User: The target is a bacterial protein containing the C-terminal domain of the T6SS immunity protein Tdi1. Where does this 80-residue minibinder sit on it?

Target: MALSWNDLTCTPDAEAIEALAESWRWRVGDAFTPLVFTAFGDMFYEADEGGIFWLNTGTAELERVAESVEGFNNLLREEVAEDWLLPGLVEALIEAGKTRAPGECYTYVTLPVFAEGEYTVENLNPVPAKEHFELTGSVLQQLQDVPDGTNVNIDITH

Starting binder: QLEELLGSDDYEELFKLLKKEIKEKEKNGEQLDPKYAMNYLLVARRMIREKEENGEEIEELTLKFNFKLKPDRGRRRRRR

The predicted pose of the binder on its target:
């Protein structure tokens, strides 16, 4: 199957980007410019102080991946980009009939930080990016100080 | 299954089912199944948002989960 850039990415609207900025401030701060969103709602951004960072919204992992936008664009053509874009999983999701509008991303039924949270078609569904950012940001914020490999109780009040 | 129901367009009925399940779990001292945590949260948020938009009364809803974190938190490792 030939995947397009639109298959591998998401185009969140202004409300979704605002929701990310609010829900993920604890992780990324205020001083960033989004560049690319993956099909899984991860964000690549340029920090005001320099550098291109990858925010994994399923794990809260934050990694500097390039020093410049030009360097980042070159990396998108390389094999390392497959670790970010997961084209095999995107292909499997499409083949399973899980299609997306441009403002939607695949979100997790169970976050990958949890024992049952696997990177599988069964664990992923399309949702508006705004909802993905709000939920992942809220849940992962509560896990900041929780030791790896432990049981955690999470109470979410609406 | 609740996962199949969460694919439905009838969010009002899904919200009633969610509230009923939460009350039953609280009554029994149990917690919601973490396997479907994001689906539960998605339903709750959508219904609260709709009620706010319609000017309807919002009731407080607390969803309780117990999760086991992976040793590496599911971080995607680079290829070797």
């Amino acid at each position: 199957m030939a995947l397009s850039w639109n298959d591998l990415t998401c185009t969140p609207d202004a409300e979704a980007i605002e929701a990310l900025a609010e829900s993920w401030r604890w992780r990324v701060g205020d001083a960033f410019t989004p560049l690319v969103f993956t099909a899984f709602g991860d964000m690549f951004y340029e920090a005001d102080e320099g550098g291109i960072f990858w925010l994994n919204t399923g794990t809260a992992e934050l990694e500097r991946v390039a020093e410049s936008v030009e360097g980042f664009n070159n990396l998108l053509r390389e094999e390392v980009a497959e670790d970010w874009l997961l084209p095999g999983l995107v292909e499997a999701l499409i083949e399973a009939g899980k299609t997306r509008a441009p403002g939607e991303c695949y979100t997790y039924v169970t976050l990958p930080v949890f024992a049952e949270g696997e990177y599988t078609v069964e664990n992923l569904n399309p949702v508006p990016a705004k909802e993905h950012f709000e939920l992942t940001g809220s849940v992962l914020q509560q896990l900041q100080d929780v030791p790896d490999g432990t049981n955690v109780n999470i109470d979410i009040t609406h | 299954q609740l996962e199949e129901l969460l694919g439905s367009d009838d969010y009002e009925e899904l919200f009633k089912l969610l509230k009923k399940e939460i009350k039953e779990k609280e009554k029994n001292g149990e917690q919601l199944d973490p396997k479907y945590a994001m689906n539960y949260l998605l339903v709750a948020r959508r219904m609260i948002r709709e009620k706010e938009e319609n000017g309807e009364e919002i009731e407080e809803l607390t969803l309780k989960f117990n999760f086991k974190l992976k040793p590496d938190r599911g971080r995607r490792r680079r290829r070797r």

Model: The site includes the target's Y108 to Y119 segment, a helix bearing E131 and L135, and the stretch from V146 to H158. The binder lays its third helix against the target helix and pairs its strand with the target's last strand. Every structure and binding outcome here is a computed prediction, not a measurement.

User: Does L69Y leave the binder's affinity intact?

Model: No, predicted affinity drops. On the binder's strand, L69 nestles against target V113, F114, V146 and V152, while its backbone hydrogen-bonds to G149 and T150. The tyrosine candidate cannot be placed reliably. A larger, more polar ring may fit this hydrophobic patch poorly, at least in this design. The start remains the running best.

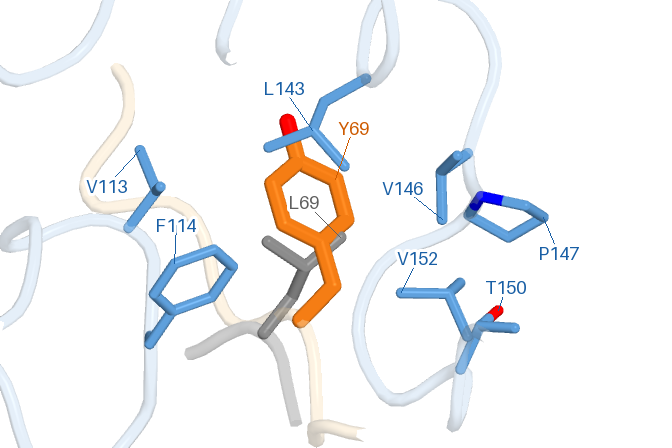
L69Y, with the old side chain gray, the new one orange, and target residues including V113, F114 and V146 blue. The close-ups each come from a single predicted structure, whose polar contacts are dashed; the text counts only contacts that most of the models share.

User: Does F67H/R73I/R78Y help or hurt?

Model: It hurts predicted binding and is dropped. Binder F67, on the strand, rests against target F114 and I154. In the binder's fourth helix, R73 forms a salt bridge with target D148, while R78 only grazes the target. No dependable pose emerges afterward. Lost hydrophobic packing or charge pairing could be responsible, but the edits are not separated.

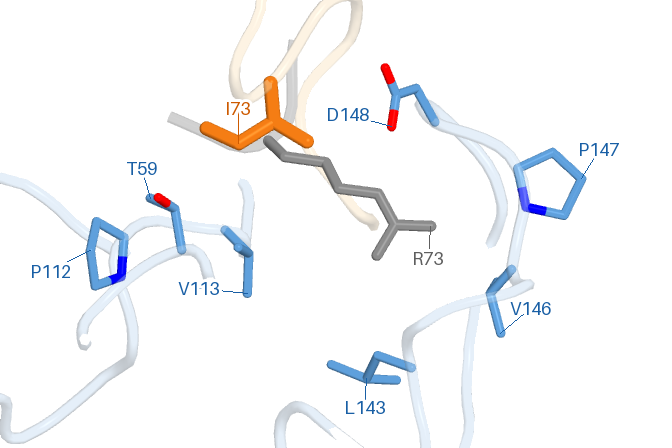
R73I near target V113, L143, V146 and D148.

User: Evaluate the effect of R78K on affinity for the target.

Model: No discernible effect is predicted. The arginine brushes target D83, whereas the lysine forms a salt bridge with target E63. The charge is conserved and the new pairing apparently adds little, so the starting design stays.

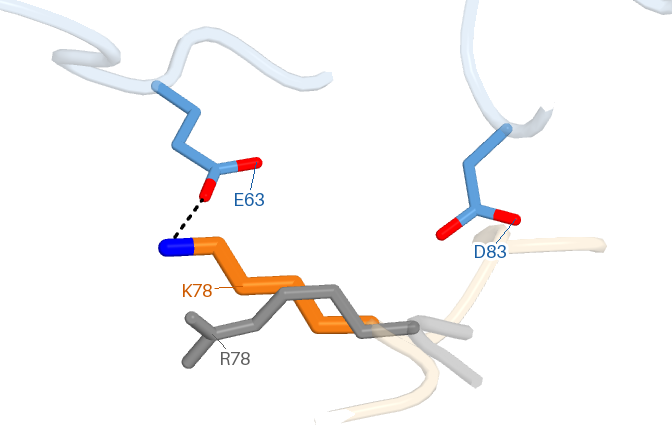
R78K with target E63 and D83.

User: Say whether L42I hurts or helps binding.

Model: It helps, according to the prediction. In the binder's third helix, leucine touches target V127, E131 and L135, while isoleucine keeps only L135. Isoleucine branches closer to the backbone and may sit differently between the helices, though the contacts do not explain the gain. L42I enters the running best.

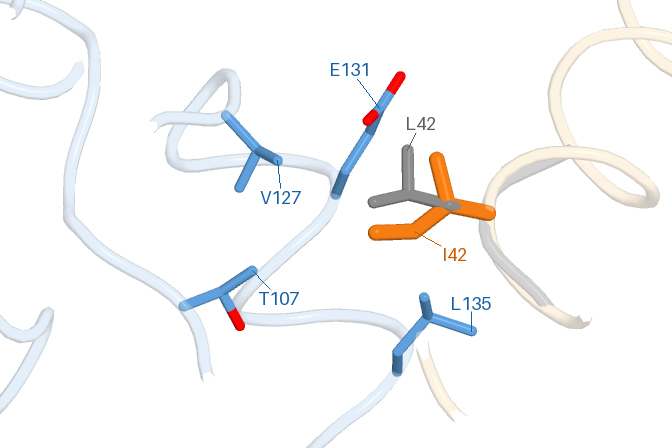
L42I beside target V127, E131 and L135.

User: Does M38Y/N39H/K70Y leave affinity intact?

Model: No, computed affinity falls sharply, and the candidate is discarded. In the binder's third helix, M38 lies against target Y108, V109 and L135, while N39 is peripheral. Binder K70, in the loop after the strand, hydrogen-bonds to the backbone of target P112 and G117. Rigid rings may fit poorly where flexible chains lie, but without a trustworthy new pose, no single edit can be blamed.

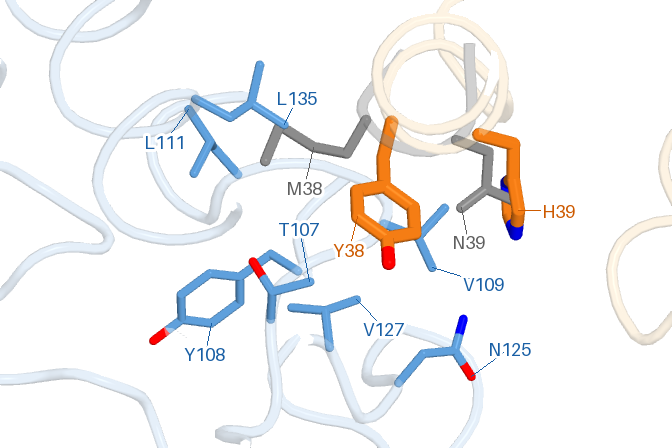
M38Y/N39H near target Y108, V109, N125 and L135.

User: Does K68E help or hurt?

Model: It hurts in the model, so lysine stays. Binder K68, on the strand, shares a backbone hydrogen bond with target A115, and the glutamate candidate has no reliable placement. Glutamate could make the same bond, so that contact does not explain the loss. Charge reversal near an acidic target surface may matter in this particular design.

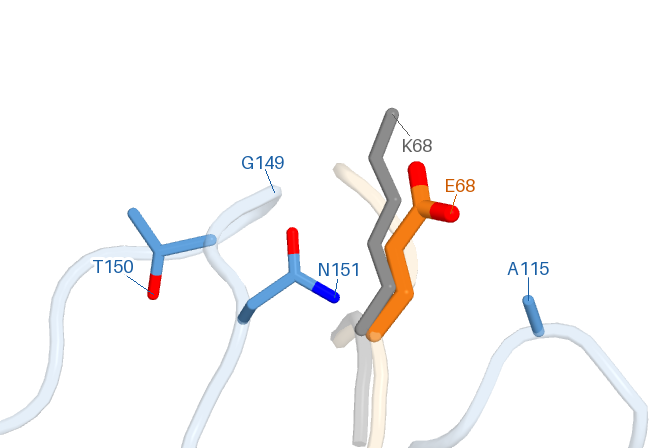
K68E with target A115, G149 and N151.

User: How does Q31H/F67W/G74V affect affinity?

Model: Predicted affinity decreases. Binder W67 keeps the phenylalanine's contacts with target F114 and I154. However, binder loop position 31 loses its hydrogen bond to target N153, and position 74 its backbone bond to target Y119. Salt bridges from the binder's fourth helix also disappear. These scattered polar losses may add up, and the running best is unchanged.

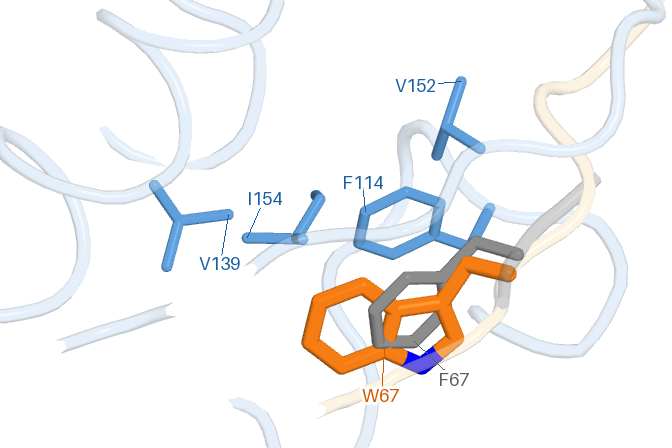
F67W among target F114, V139, V152 and I154.

User: Say whether A37F/F67V/R76K hurts or helps.

Model: It helps predicted binding greatly. In the binder's third helix, A37 hardly reaches the target, but F37 contacts target T110, L111, F114, V139 and I156 and makes a backbone hydrogen bond with V109. Binder V67 still meets target F114 and I154, while K76 gives up the arginine's contacts with target D42, W54, W84, L86 and Y119. Plausibly the new ring fills a hydrophobic hollow and the smaller valine leaves it room, though no edit is isolated. All three carry forward.

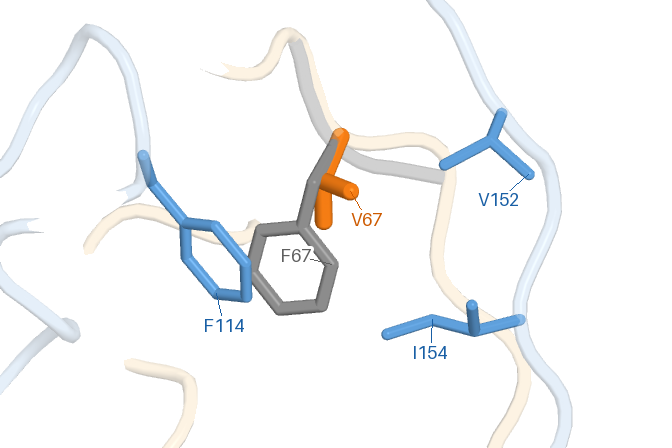
F67V against target F114, V152 and I154.

User: Is affinity intact after M38H/K70Y/R73H?

Model: No, it drops steeply in the prediction. Binder H38 keeps most of the methionine's neighbors but loses target L111. Binder Y70 lacks the hydrogen bonds to target P112 and G117, and H73 lacks the salt bridge to target D148. The strand pairing also shifts. Any of these could contribute, and none of the edits is kept.

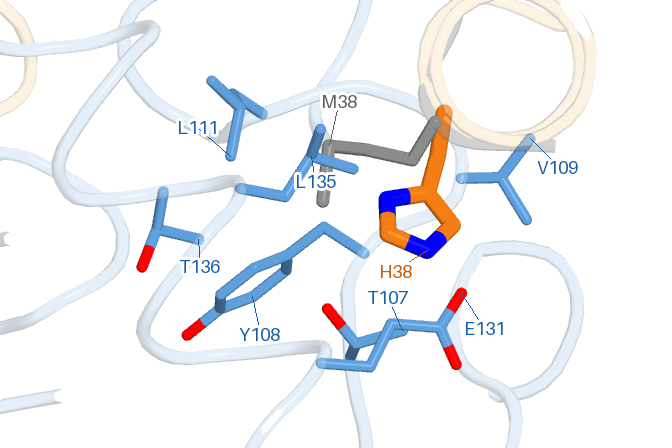
M38H near target Y108, V109, L111 and L135.

User: Does Y36V/K68I/K70V help or hurt?

Model: It hurts modelled binding badly. Binder loop position 36 is marginal either way. Binder I68 retains its backbone bond to target A115 but packs less, and V70 loses hydrogen bonds to target P112, G117 and G149. Two beta-branched residues may suit this stretch poorly, although their separate effects are unknown. The running best holds.

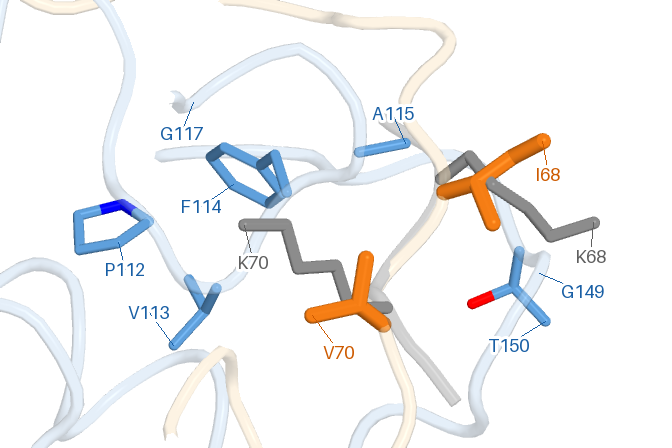
K68I/K70V beside target P112, V113, A115 and G149.

User: Evaluate the effect of Y36W/E59L/L69Y.

Model: Computed affinity is about the same, so the candidate is not adopted. Binder loop positions 36 and 59 stay at the fringe. The pose shifts, and binder Y69 lies against target V113, F114, P147 and D148 and hydrogen-bonds to the backbone of V146. Given the earlier loss with L69Y, tolerance of tyrosine seems to depend on the surrounding sequence.

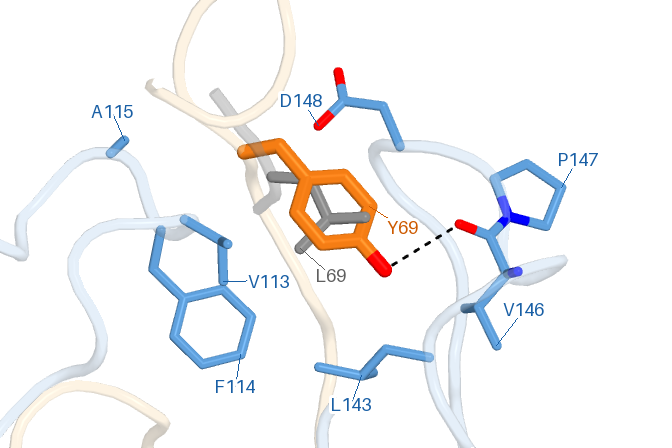
L69Y among target V113, F114, V146, P147 and D148.

User: Say whether A44Y hurts or helps binding.

Model: It is predicted to help. From the binder's third helix, alanine reaches only target H158, whereas tyrosine covers both T157 and H158. Broader packing against the target's tail may outweigh the hydrogen bonds that binder L61 and T62 lose there. This candidate becomes the running best.

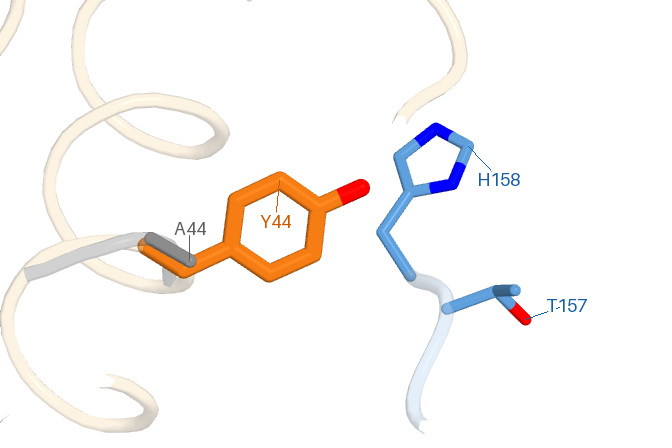
A44Y with target T157 and H158.

User: Does L6R/K68E/K70S leave affinity intact?

Model: Yes, predicted affinity is intact, though with no gain the edits are left behind. In the binder's first helix, position 6 trades contact with target N125 for a like charge near target K98. Binder E68 and S70 keep backbone bonds to target A115 and V113, respectively. K68E is tolerated this time, perhaps because the interface has more support elsewhere or its companion edits compensate.

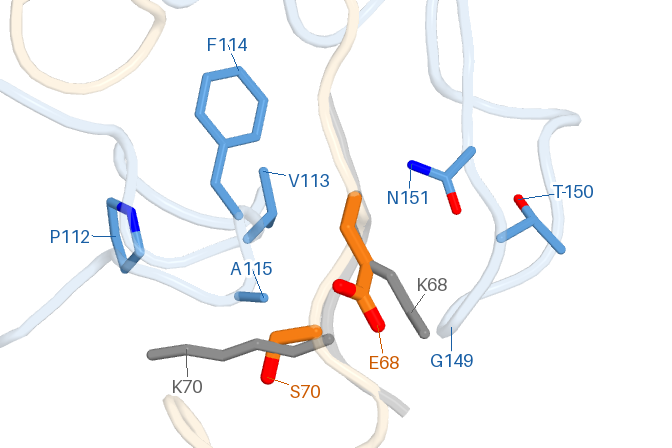
K68E/K70S near target V113, F114, A115 and G149.

User: Does K70S alone help or hurt?

Model: Neither, by the prediction, and K70 stays. Serine loses the hydrogen bonds to target P112 and G117 but preserves backbone pairing with V113 and G149. The lysine side chain thus looks dispensable here, which cautions against blaming the earlier large drops solely on its lost bonds.

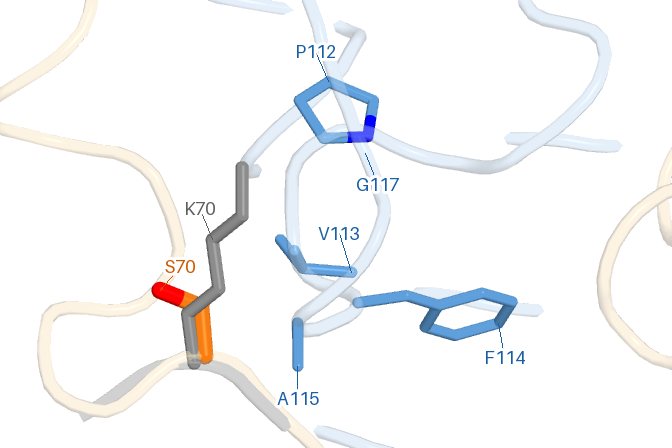
K70S beside target P112, V113 and G117.

User: What effect does N54R have on affinity?

Model: None is discernible in the model. Position 54 lies in the binder's third helix, and neither side chain makes lasting contact with the target, so the added charge presumably has no partner there. The edit is not retained.

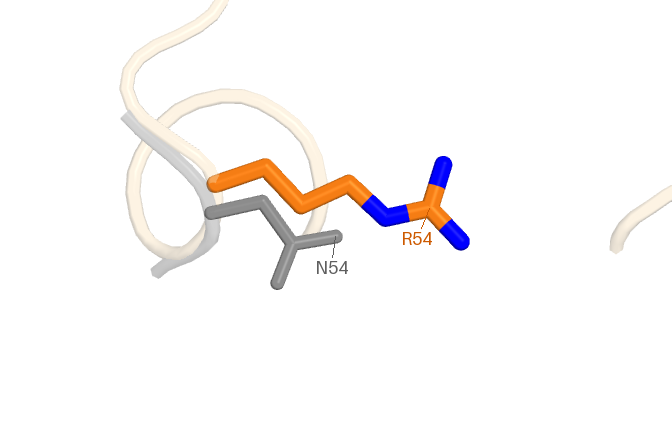
N54R, with no target residue close enough to be drawn.

User: Say whether I42R hurts or helps.

Model: Neither is predicted. Isoleucine touches target L135, and arginine adds V127 and a salt bridge with E131. Meanwhile, binder R46 and R49 lose their bridges to that same glutamate, suggesting that the arginines merely exchange a partner. I42 stays.

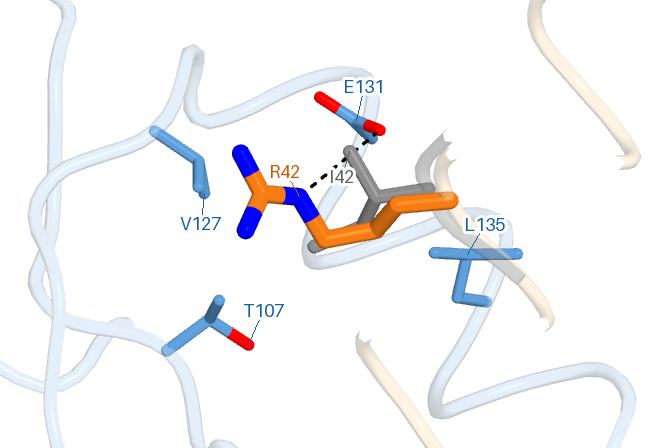
I42R with target V127, E131 and L135.

User: Which design is best overall?

Model: The one carrying A37F/L42I/A44Y/F67V/R76K. It is predicted to bind far better than the start, with a confidently modelled interface.

Final binder: QLEELLGSDDYEELFKLLKKEIKEKEKNGEQLDPKYFMNYLIVYRRMIREKEENGEEIEELTLKFNVKLKPDRGRKRRRR

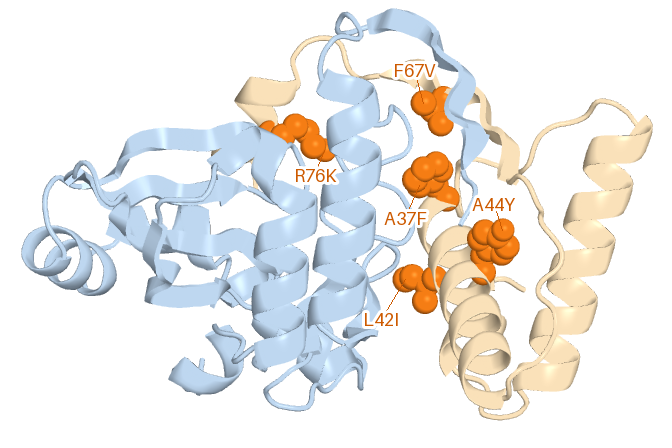
The final complex, with the target pale blue, the binder pale orange, and side chains that differ from the start as orange spheres.

User: What does this target want from a binder?

Model: The predictions favor a hydrophobic helix face beside a paired strand. On the binder's helix, that means an aromatic at 37 reaching target L111, F114 and V139, with M38 and L41 against target L135, and tyrosine at 44 over target T157 and H158. Binder position 42 does better with isoleucine than leucine and also accepts arginine. Binder R46 and R49 already pair with target E131, and another positive charge there brings no predicted gain.

Binder residues 63 to 70 hold on largely through backbone hydrogen bonds. The favored design has a compact hydrophobic residue at 67, supported only in combination with F37 and K76, leucine at 69, and arginine at 73 facing target D148.

The predictions argue against combinations that put tyrosine or valine at binder position 70, where lysine or serine suffices, or that replace M38 or R73, although those edits never appear alone. Glutamate at 68 and tyrosine at 69 are also best avoided: each weakens predicted binding in an early design and is merely tolerated in a later one.